The target was the methylated-DNA--[protein]-cysteine S-methyltransferase of Methanocella sp. CWC-04, a member of a family of DNA repair proteins.

Target sequence: MVLELEGDVIKKLSFQSEKPNIRRTSSEVVKDLEEYFDTGKIDMSKYRTDLSGLTEFEKRVLKATSDIPPGKTMAYSEVAKAAGNPGAARAVGNVLAKNPFPVIIPCHRVVAKNSIGGFTGDINVKIALLKLEGAIKQ

The binder was a 118-residue nanobody, with starting sequence: QVQLQESGGGLVQAGGSLRLSCAASGTTFSLLYAGWYRQAPGKERELVAGILSNGITNYADSVKSRFTISRDNAKNTVYLQMNSLKPEDTAVYYCAALTVDNLNGPYWGQGTQVTVSS

Backbone model:
Amino acid sequence: MVLELEGDVIKKLSFQSEKPNIRRTSSEVVKDLEEYFDTGKIDMSKYRTDLSGLTEFEKRVLKATSDIPPGKTMAYSEVAKAAGNPGAARAVGNVLAKNPFPVIIPCHRVVAKNSIGGFTGDINVKIALLKLEGAIKQ
Amino acid sequence: QVQLQESGGGLVQAGGSLRLSCAASGTTFSLLYAGWYRQAPGKERELVAGILSNGITNYADSVKSRFTISRDNAKNTVYLQMNSLKPEDTAVYYCAALTVDNLNGPYWGQGTQVTVSS
Repeated sequence: MVLELEGDVIKKLSFQSEKPNIRRTSSEVVKDLEEYFDTGKIDMSKYRTDLSGLTEFEKRVLKATSDIPPGKTMAYSEVAKAAGNPGAARAVGNVLAKNPFPVIIPCHRVVAKNSIGGFTGDINVKIALLKLEGAIKQ
Repeated sequence: QVQLQESGGGLVQAGGSLRLSCAASGTTFSLLYAGWYRQAPGKERELVAGILSNGITNYADSVKSRFTISRDNAKNTVYLQMNSLKPEDTAVYYCAALTVDNLNGPYWGQGTQVTVSS
């Protein structure tokens, strides 16, 4: 598993190392992730992510999701509207289920109107992250 | 690679106690999230307790006040103290953890059997 960076752009989190000319070098992203899990207050939106290979709609969904600050949430329908496709809430859910950069692109902050909604990984991790940020009660 | 090693399972009479341990090896990264999950025969795996690196905890309703999750960050180890055990607590218990290099995770242990006899 390798966190791959090129300058300030996060290229990939993968089970197998890719062997481009890019080396894993950044302690800054690691420190911020560790502080995020400690405080719930680090805004990871300052990091750009490599979304090449995604459709324009998928990019708009992930960008709209990245704009949700710590401690706040958006409904799937609100993300769909922000992504330019009102009424595409189910499609937003499909995009977020395949989020290549969880936590950094905060898909855990997108919720259903009356529930936590889904999550790419473990729903219990989503609940923990929302509690960490103060978005739901501890 | 990261490996999670559970220990402390076994057979115990109802009302008794066990302490499970989960040690992480193969990484220098801290455990950002760790959890204990369990799976009884014929049931789906369910959360028992979770803990963040800063100590924030989460418990299943069925185990609140009886079980306590804790962690030792220096040893990359997570514990589950199980008191007032009931036959319903019989299951395989799994440790799960996230590290900074696997946010899509978690990593999973192989499990340890807990059997509570009446």

The site comprised helical target residues from Val30 to Asp38 and from Asn124 to Leu132, together with neighbouring loops around Pro102 and Asp122. All structures and binding outcomes described here were computed, not measured. Numbering is sequential along each chain, without an antibody numbering scheme. Each variant was made from and compared with the baseline, the best nanobody up to that point.

Replacing asparagine 58 with leucine in CDR2 was predicted to be beneficial. Asn58 had hydrogen-bonded to target Lys131, whereas Leu58 packed against target Asn124 and Ala128, and binder Asn102 also reached target Phe15. Nonpolar packing on this helix was probably worth more than an exposed hydrogen bond. This variant became the baseline.

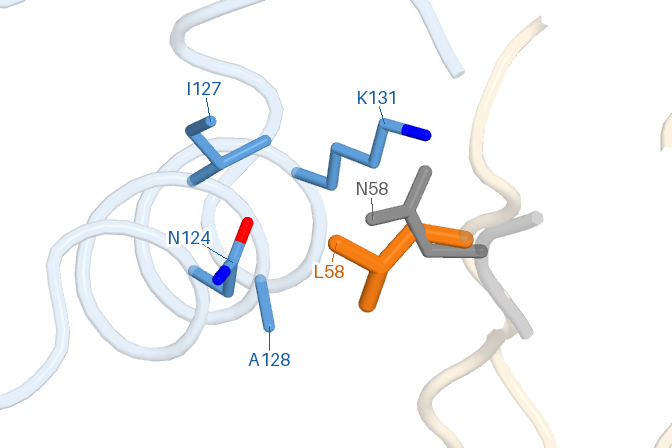
Asparagine 58 to leucine, with the old side chain gray, the new one orange, and target Asn124, Ile127, Ala128 and Lys131 blue. Here and below, any dashes link polar atoms that lie close in one sampled model; the text follows the consensus of the predictions, so the two can differ.

The CDR2 variant combining leucine 52 to isoleucine, asparagine 54 to tryptophan and isoleucine 56 to leucine came out far behind in the prediction. Positions 52 and 54 kept their partners, Leu56 added target Lys131, and binder Asn102 left target Phe15. These small shifts did not explain so large a loss.

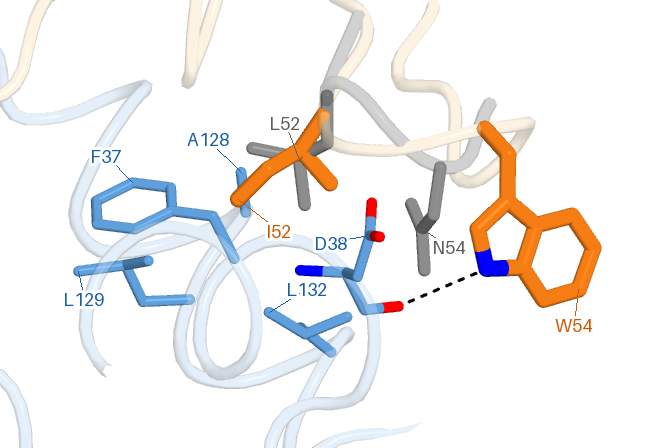
Leucine 52 to isoleucine and asparagine 54 to tryptophan, near target Phe37, Asp38 and Leu132.

With serine 30 to tyrosine, asparagine 54 to tyrosine and tyrosine 107 to phenylalanine, computed binding went down sharply. Tyr30 packed on target Glu34, but Tyr54 lost the hydrogen bond to the backbone of target Asp38, and Phe107 lost target Phe15. An aromatic residue at 54 may have fitted poorly, although it was never tested alone.

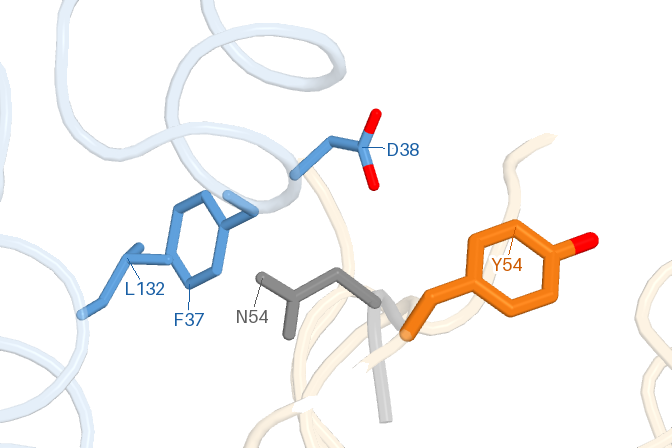
Asparagine 54 to tyrosine, near target Phe37, Asp38 and Leu132.

Phenylalanine 29 to valine, aspartate 101 to methionine and leucine 103 to valine were together predicted to be strongly deleterious. Positions 29 and 101 gave up only marginal contacts. In CDR3, however, Leu103 had packed on target Leu33, Phe37 and Val103, a hydrophobic patch that the shorter valine apparently could not reach.

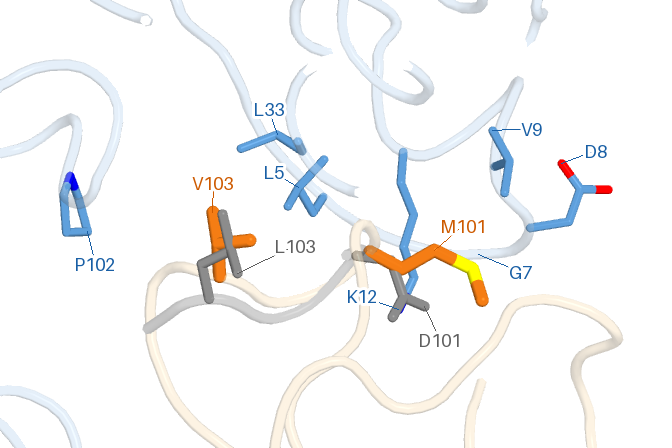
Aspartate 101 to methionine and leucine 103 to valine, with target Lys12, Leu33 and Pro102.

Valine 100 to proline in CDR3 was predicted to be neutral. Proline kept target Val30 but not Leu33, and binder Leu103 slipped off target Phe37. A stiffer loop may have offset the lost packing. The baseline was unchanged.

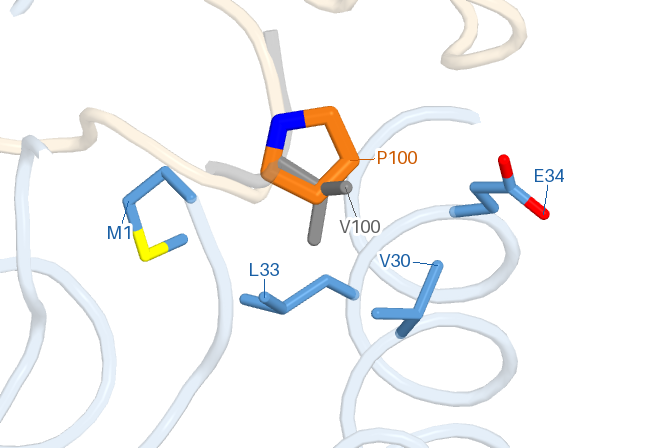
Valine 100 to proline, beside target Val30, Leu33 and Glu34.

Computed binding went up with phenylalanine 29 to tyrosine, asparagine 54 to glycine and asparagine 104 to histidine. Tyr29 settled on target Val30. Gly54 traded contact with target Asp38 for a backbone-to-backbone hydrogen bond with Phe37, and binder Ser53 bonded to Asp38, suggesting that glycine let CDR2 approach more closely. Where Asn104 had met only target Pro102, histidine added Pro100, Thr120 and a hydrogen bond to the Asn99 backbone. Some packing was lost elsewhere, and all three replacements entered the baseline.

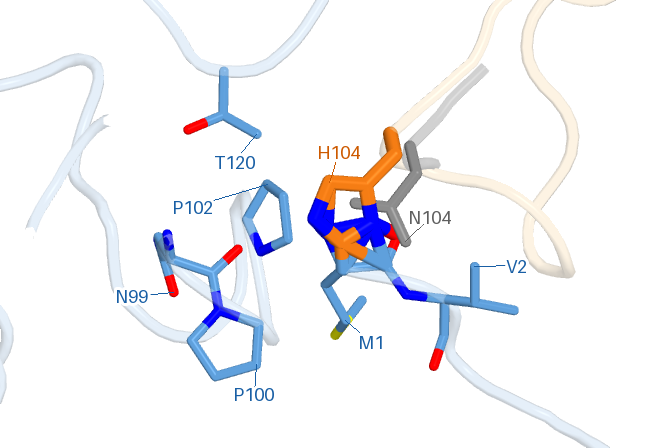
Asparagine 104 to histidine, with target Asn99, Pro100, Pro102 and Thr120.

Tyrosine 29 to aspartate, leucine 32 to glycine and leucine 98 to arginine were predicted to be severely damaging, and the nanobody could no longer be placed reliably. The old side chains had covered target Val30, Glu34, Phe37 and Val125, so largely nonpolar packing had probably given way to charges and a gap.

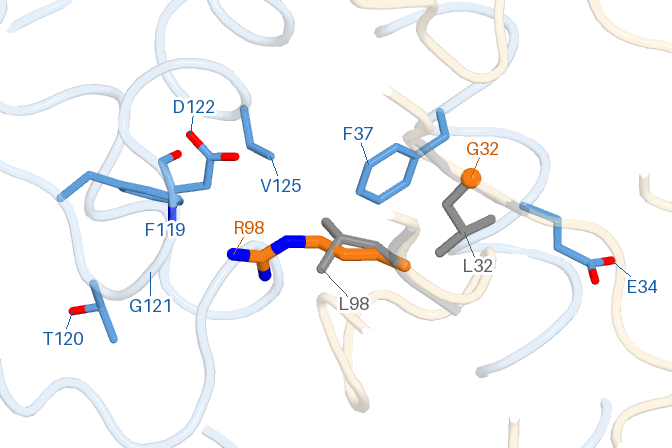
Leucine 98 to arginine and leucine 32 to glycine, laid onto the earlier pose near target Phe37, Asp122 and Val125.

A variant carrying leucine 32 to glycine, threonine 57 to lysine and leucine 98 to aspartate fell far behind in the prediction, with no dependable binding mode. Thr57 had only grazed target Lys131, making the leucines the likelier cause. Neither charge at 98 seemed suited to target Val125, though both had been accompanied by Gly32.

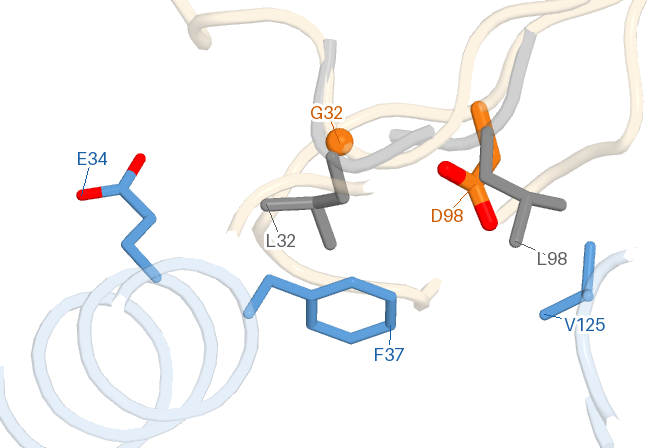
Leucine 98 to aspartate and leucine 32 to glycine, laid onto the earlier pose near target Glu34, Phe37 and Val125.

For leucine 32 to lysine, threonine 57 to methionine and valine 100 to arginine, computed binding dropped steeply and the pose became uncertain. Leu32 and Val100 had covered target Val30, Leu33, Glu34 and Phe37. Despite the nearby glutamate, long cationic side chains were presumably ill suited to this mostly hydrophobic helix face.

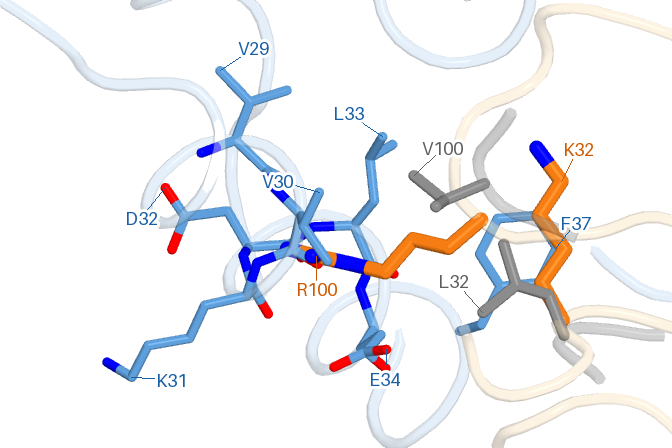
Valine 100 to arginine and leucine 32 to lysine, laid onto the earlier pose near target Val30, Leu33, Glu34 and Phe37.

Serine 30 to threonine, tyrosine 33 to isoleucine and leucine 52 to arginine proved highly deleterious in the prediction, which gave no credible arrangement of the complex. Tyr33 had rested on target Val125, and Leu52 among target Phe37, Ala128, Leu129 and Leu132. Burying arginine there was a plausible cause, but was not isolated.

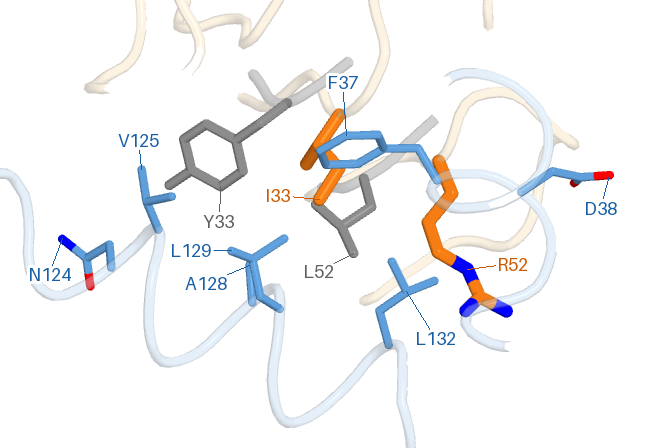
Leucine 52 to arginine and tyrosine 33 to isoleucine, with target Phe37, Val125, Ala128 and Leu132.

The combination of serine 53 to leucine, valine 100 to proline and proline 106 to leucine came out ahead in the prediction. Leu53 exchanged serine's hydrogen bonds for packing across target Glu34, Phe37 and Asp38, while Leu106 firmed up a faint contact with target Asp122. Binder Ser30 gained a backbone hydrogen bond to target Glu34. Pro100 again touched only target Val30 and had been neutral alone, so the leucines probably supplied the gain. All three were carried into the baseline.

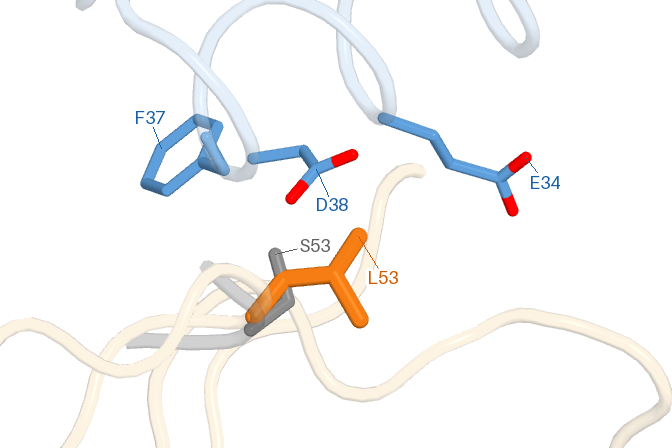
Serine 53 to leucine, against target Glu34, Phe37 and Asp38.

Glycine 54 to lysine, histidine 104 to leucine and leucine 106 to histidine lowered computed binding. Lys54 packed on target Asp38 but lost the backbone bond to Phe37. Leu104 gave up hydrogen bonds to target Lys12, Asn99 and Pro100, reaching Met1 and Phe15 instead. A new hydrogen bond from His106 to target Asp122 evidently did not compensate.

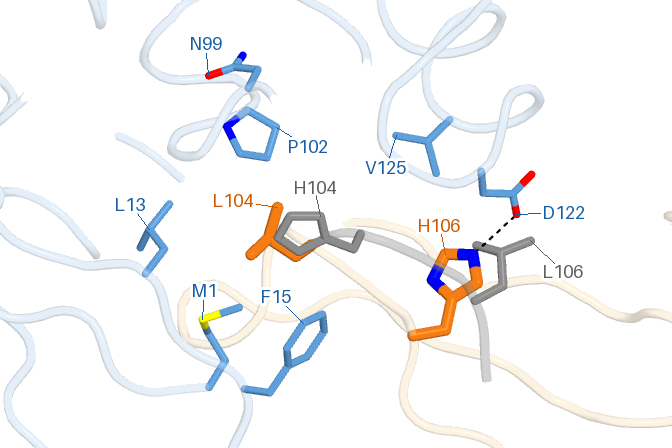
Histidine 104 to leucine and leucine 106 to histidine, with target Phe15, Asn99, Pro102 and Asp122.

Serine 30 to lysine in CDR1 was predicted to be tolerated, with no real gain, and was not retained. Lysine still packed on target Glu34 but lacked serine's hydrogen bonds to it, which therefore appeared dispensable.

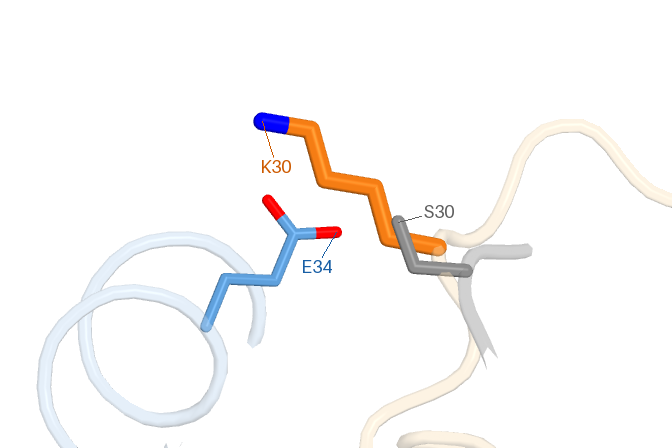
Serine 30 to lysine, beside target Glu34.

Leucine 32 to glycine, leucine 52 to isoleucine and leucine 53 to lysine were jointly predicted to be damaging. Gly32 scarcely reached target Phe37, and both it and Lys53 lost target Glu34, while Ile52 kept its partners and added target Leu129. Thinner coverage of the Glu34 helix was the likely cost. A pose survived with Gly32, hinting that the charged replacements had contributed to the earlier collapses.

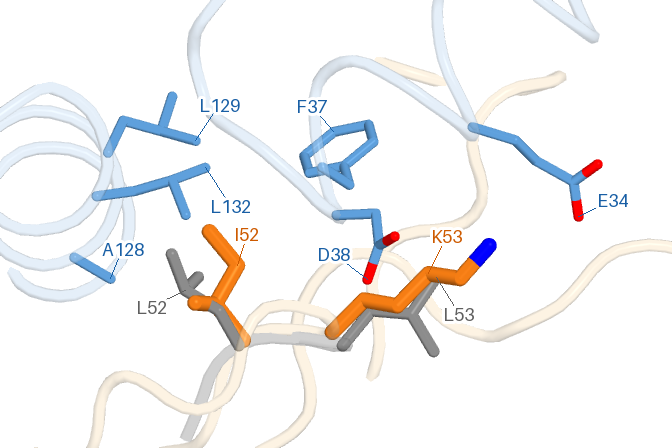
Leucine 52 to isoleucine and leucine 53 to lysine, with target Glu34, Phe37, Asp38 and Leu129.

Tyrosine 29 to isoleucine, isoleucine 56 to tryptophan and proline 100 to isoleucine came out behind in the prediction. Ile29 left target Val30, Trp56 swapped target Lys131 for Gln138, and Ile100 added target Met1 and Leu33. Binder Ser30 and Leu52 lost target Glu34 and Phe37, respectively, so the bulkier residues at 56 and 100 may have shifted the nanobody.

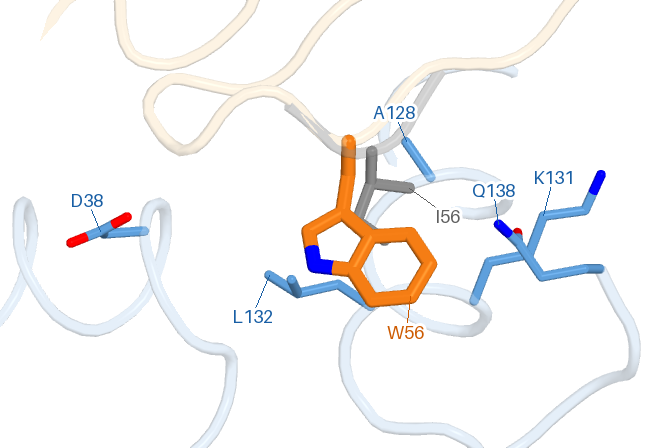
Isoleucine 56 to tryptophan, with target Lys131, Leu132 and Gln138.

Computed binding was essentially unchanged by tyrosine 29 to phenylalanine, serine 30 to lysine and histidine 104 to asparagine. Phe29 held target Val30 and added Thr25, Lys30 packed on target Glu34, and Asn104 kept only target Pro102. Histidine's hydrogen bonds thus seemed inessential, and the reversion of 29 and 104 pointed indirectly to Gly54 as the source of the earlier gain. The baseline was kept.

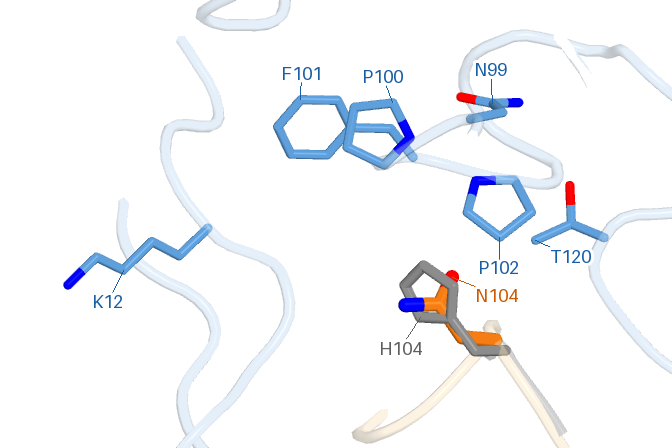
Histidine 104 to asparagine, with target Lys12, Asn99, Pro100 and Pro102.

The best design came out far ahead of the start in the prediction, with a confidently modelled interface. It carried Tyr29, Leu53, Gly54, Leu58, Pro100, His104 and Leu106.

Its sequence was: QVQLQESGGGLVQAGGSLRLSCAASGTTYSLLYAGWYRQAPGKERELVAGILLGGITLYADSVKSRFTISRDNAKNTVYLQMNSLKPEDTAVYYCAALTPDNLHGLYWGQGTQVTVSS

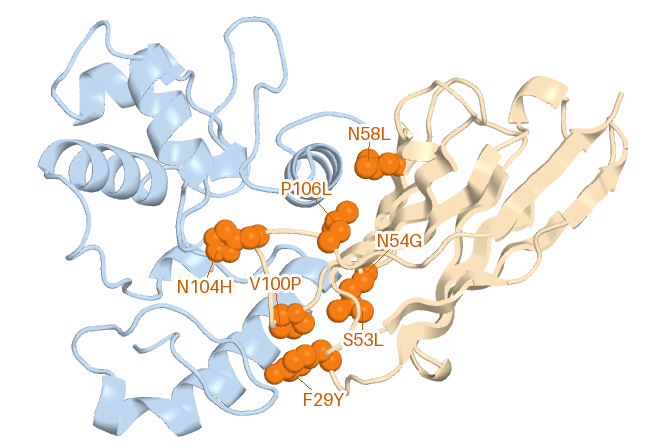
The final complex, with the target pale blue, the binder pale orange, and side chains differing from the start as orange spheres.

Overall, the predictions favored nonpolar coverage of both target helices. Binder leucines 32, 52, 53 and 98 surrounded target Phe37, with Leu103 on target Leu33, while binder Tyr33, Ile56 and Leu58 lined the helix from target Asn124 to Leu132. Leu58 was the only benefit established by a single replacement. The preferred designs also had glycine at 54 for backbone contact, an aromatic residue at 29, a compact one at 100, and leucine at 106, which joined framework Tyr37 against target Asp122. Positions 30 and 104 accepted more than one polar side chain. The changes to avoid, all inferred from combined replacements, were charges at 32, 52, 53, 98 or 100, large side chains at 54, and shortening of the leucines at 32 and 103.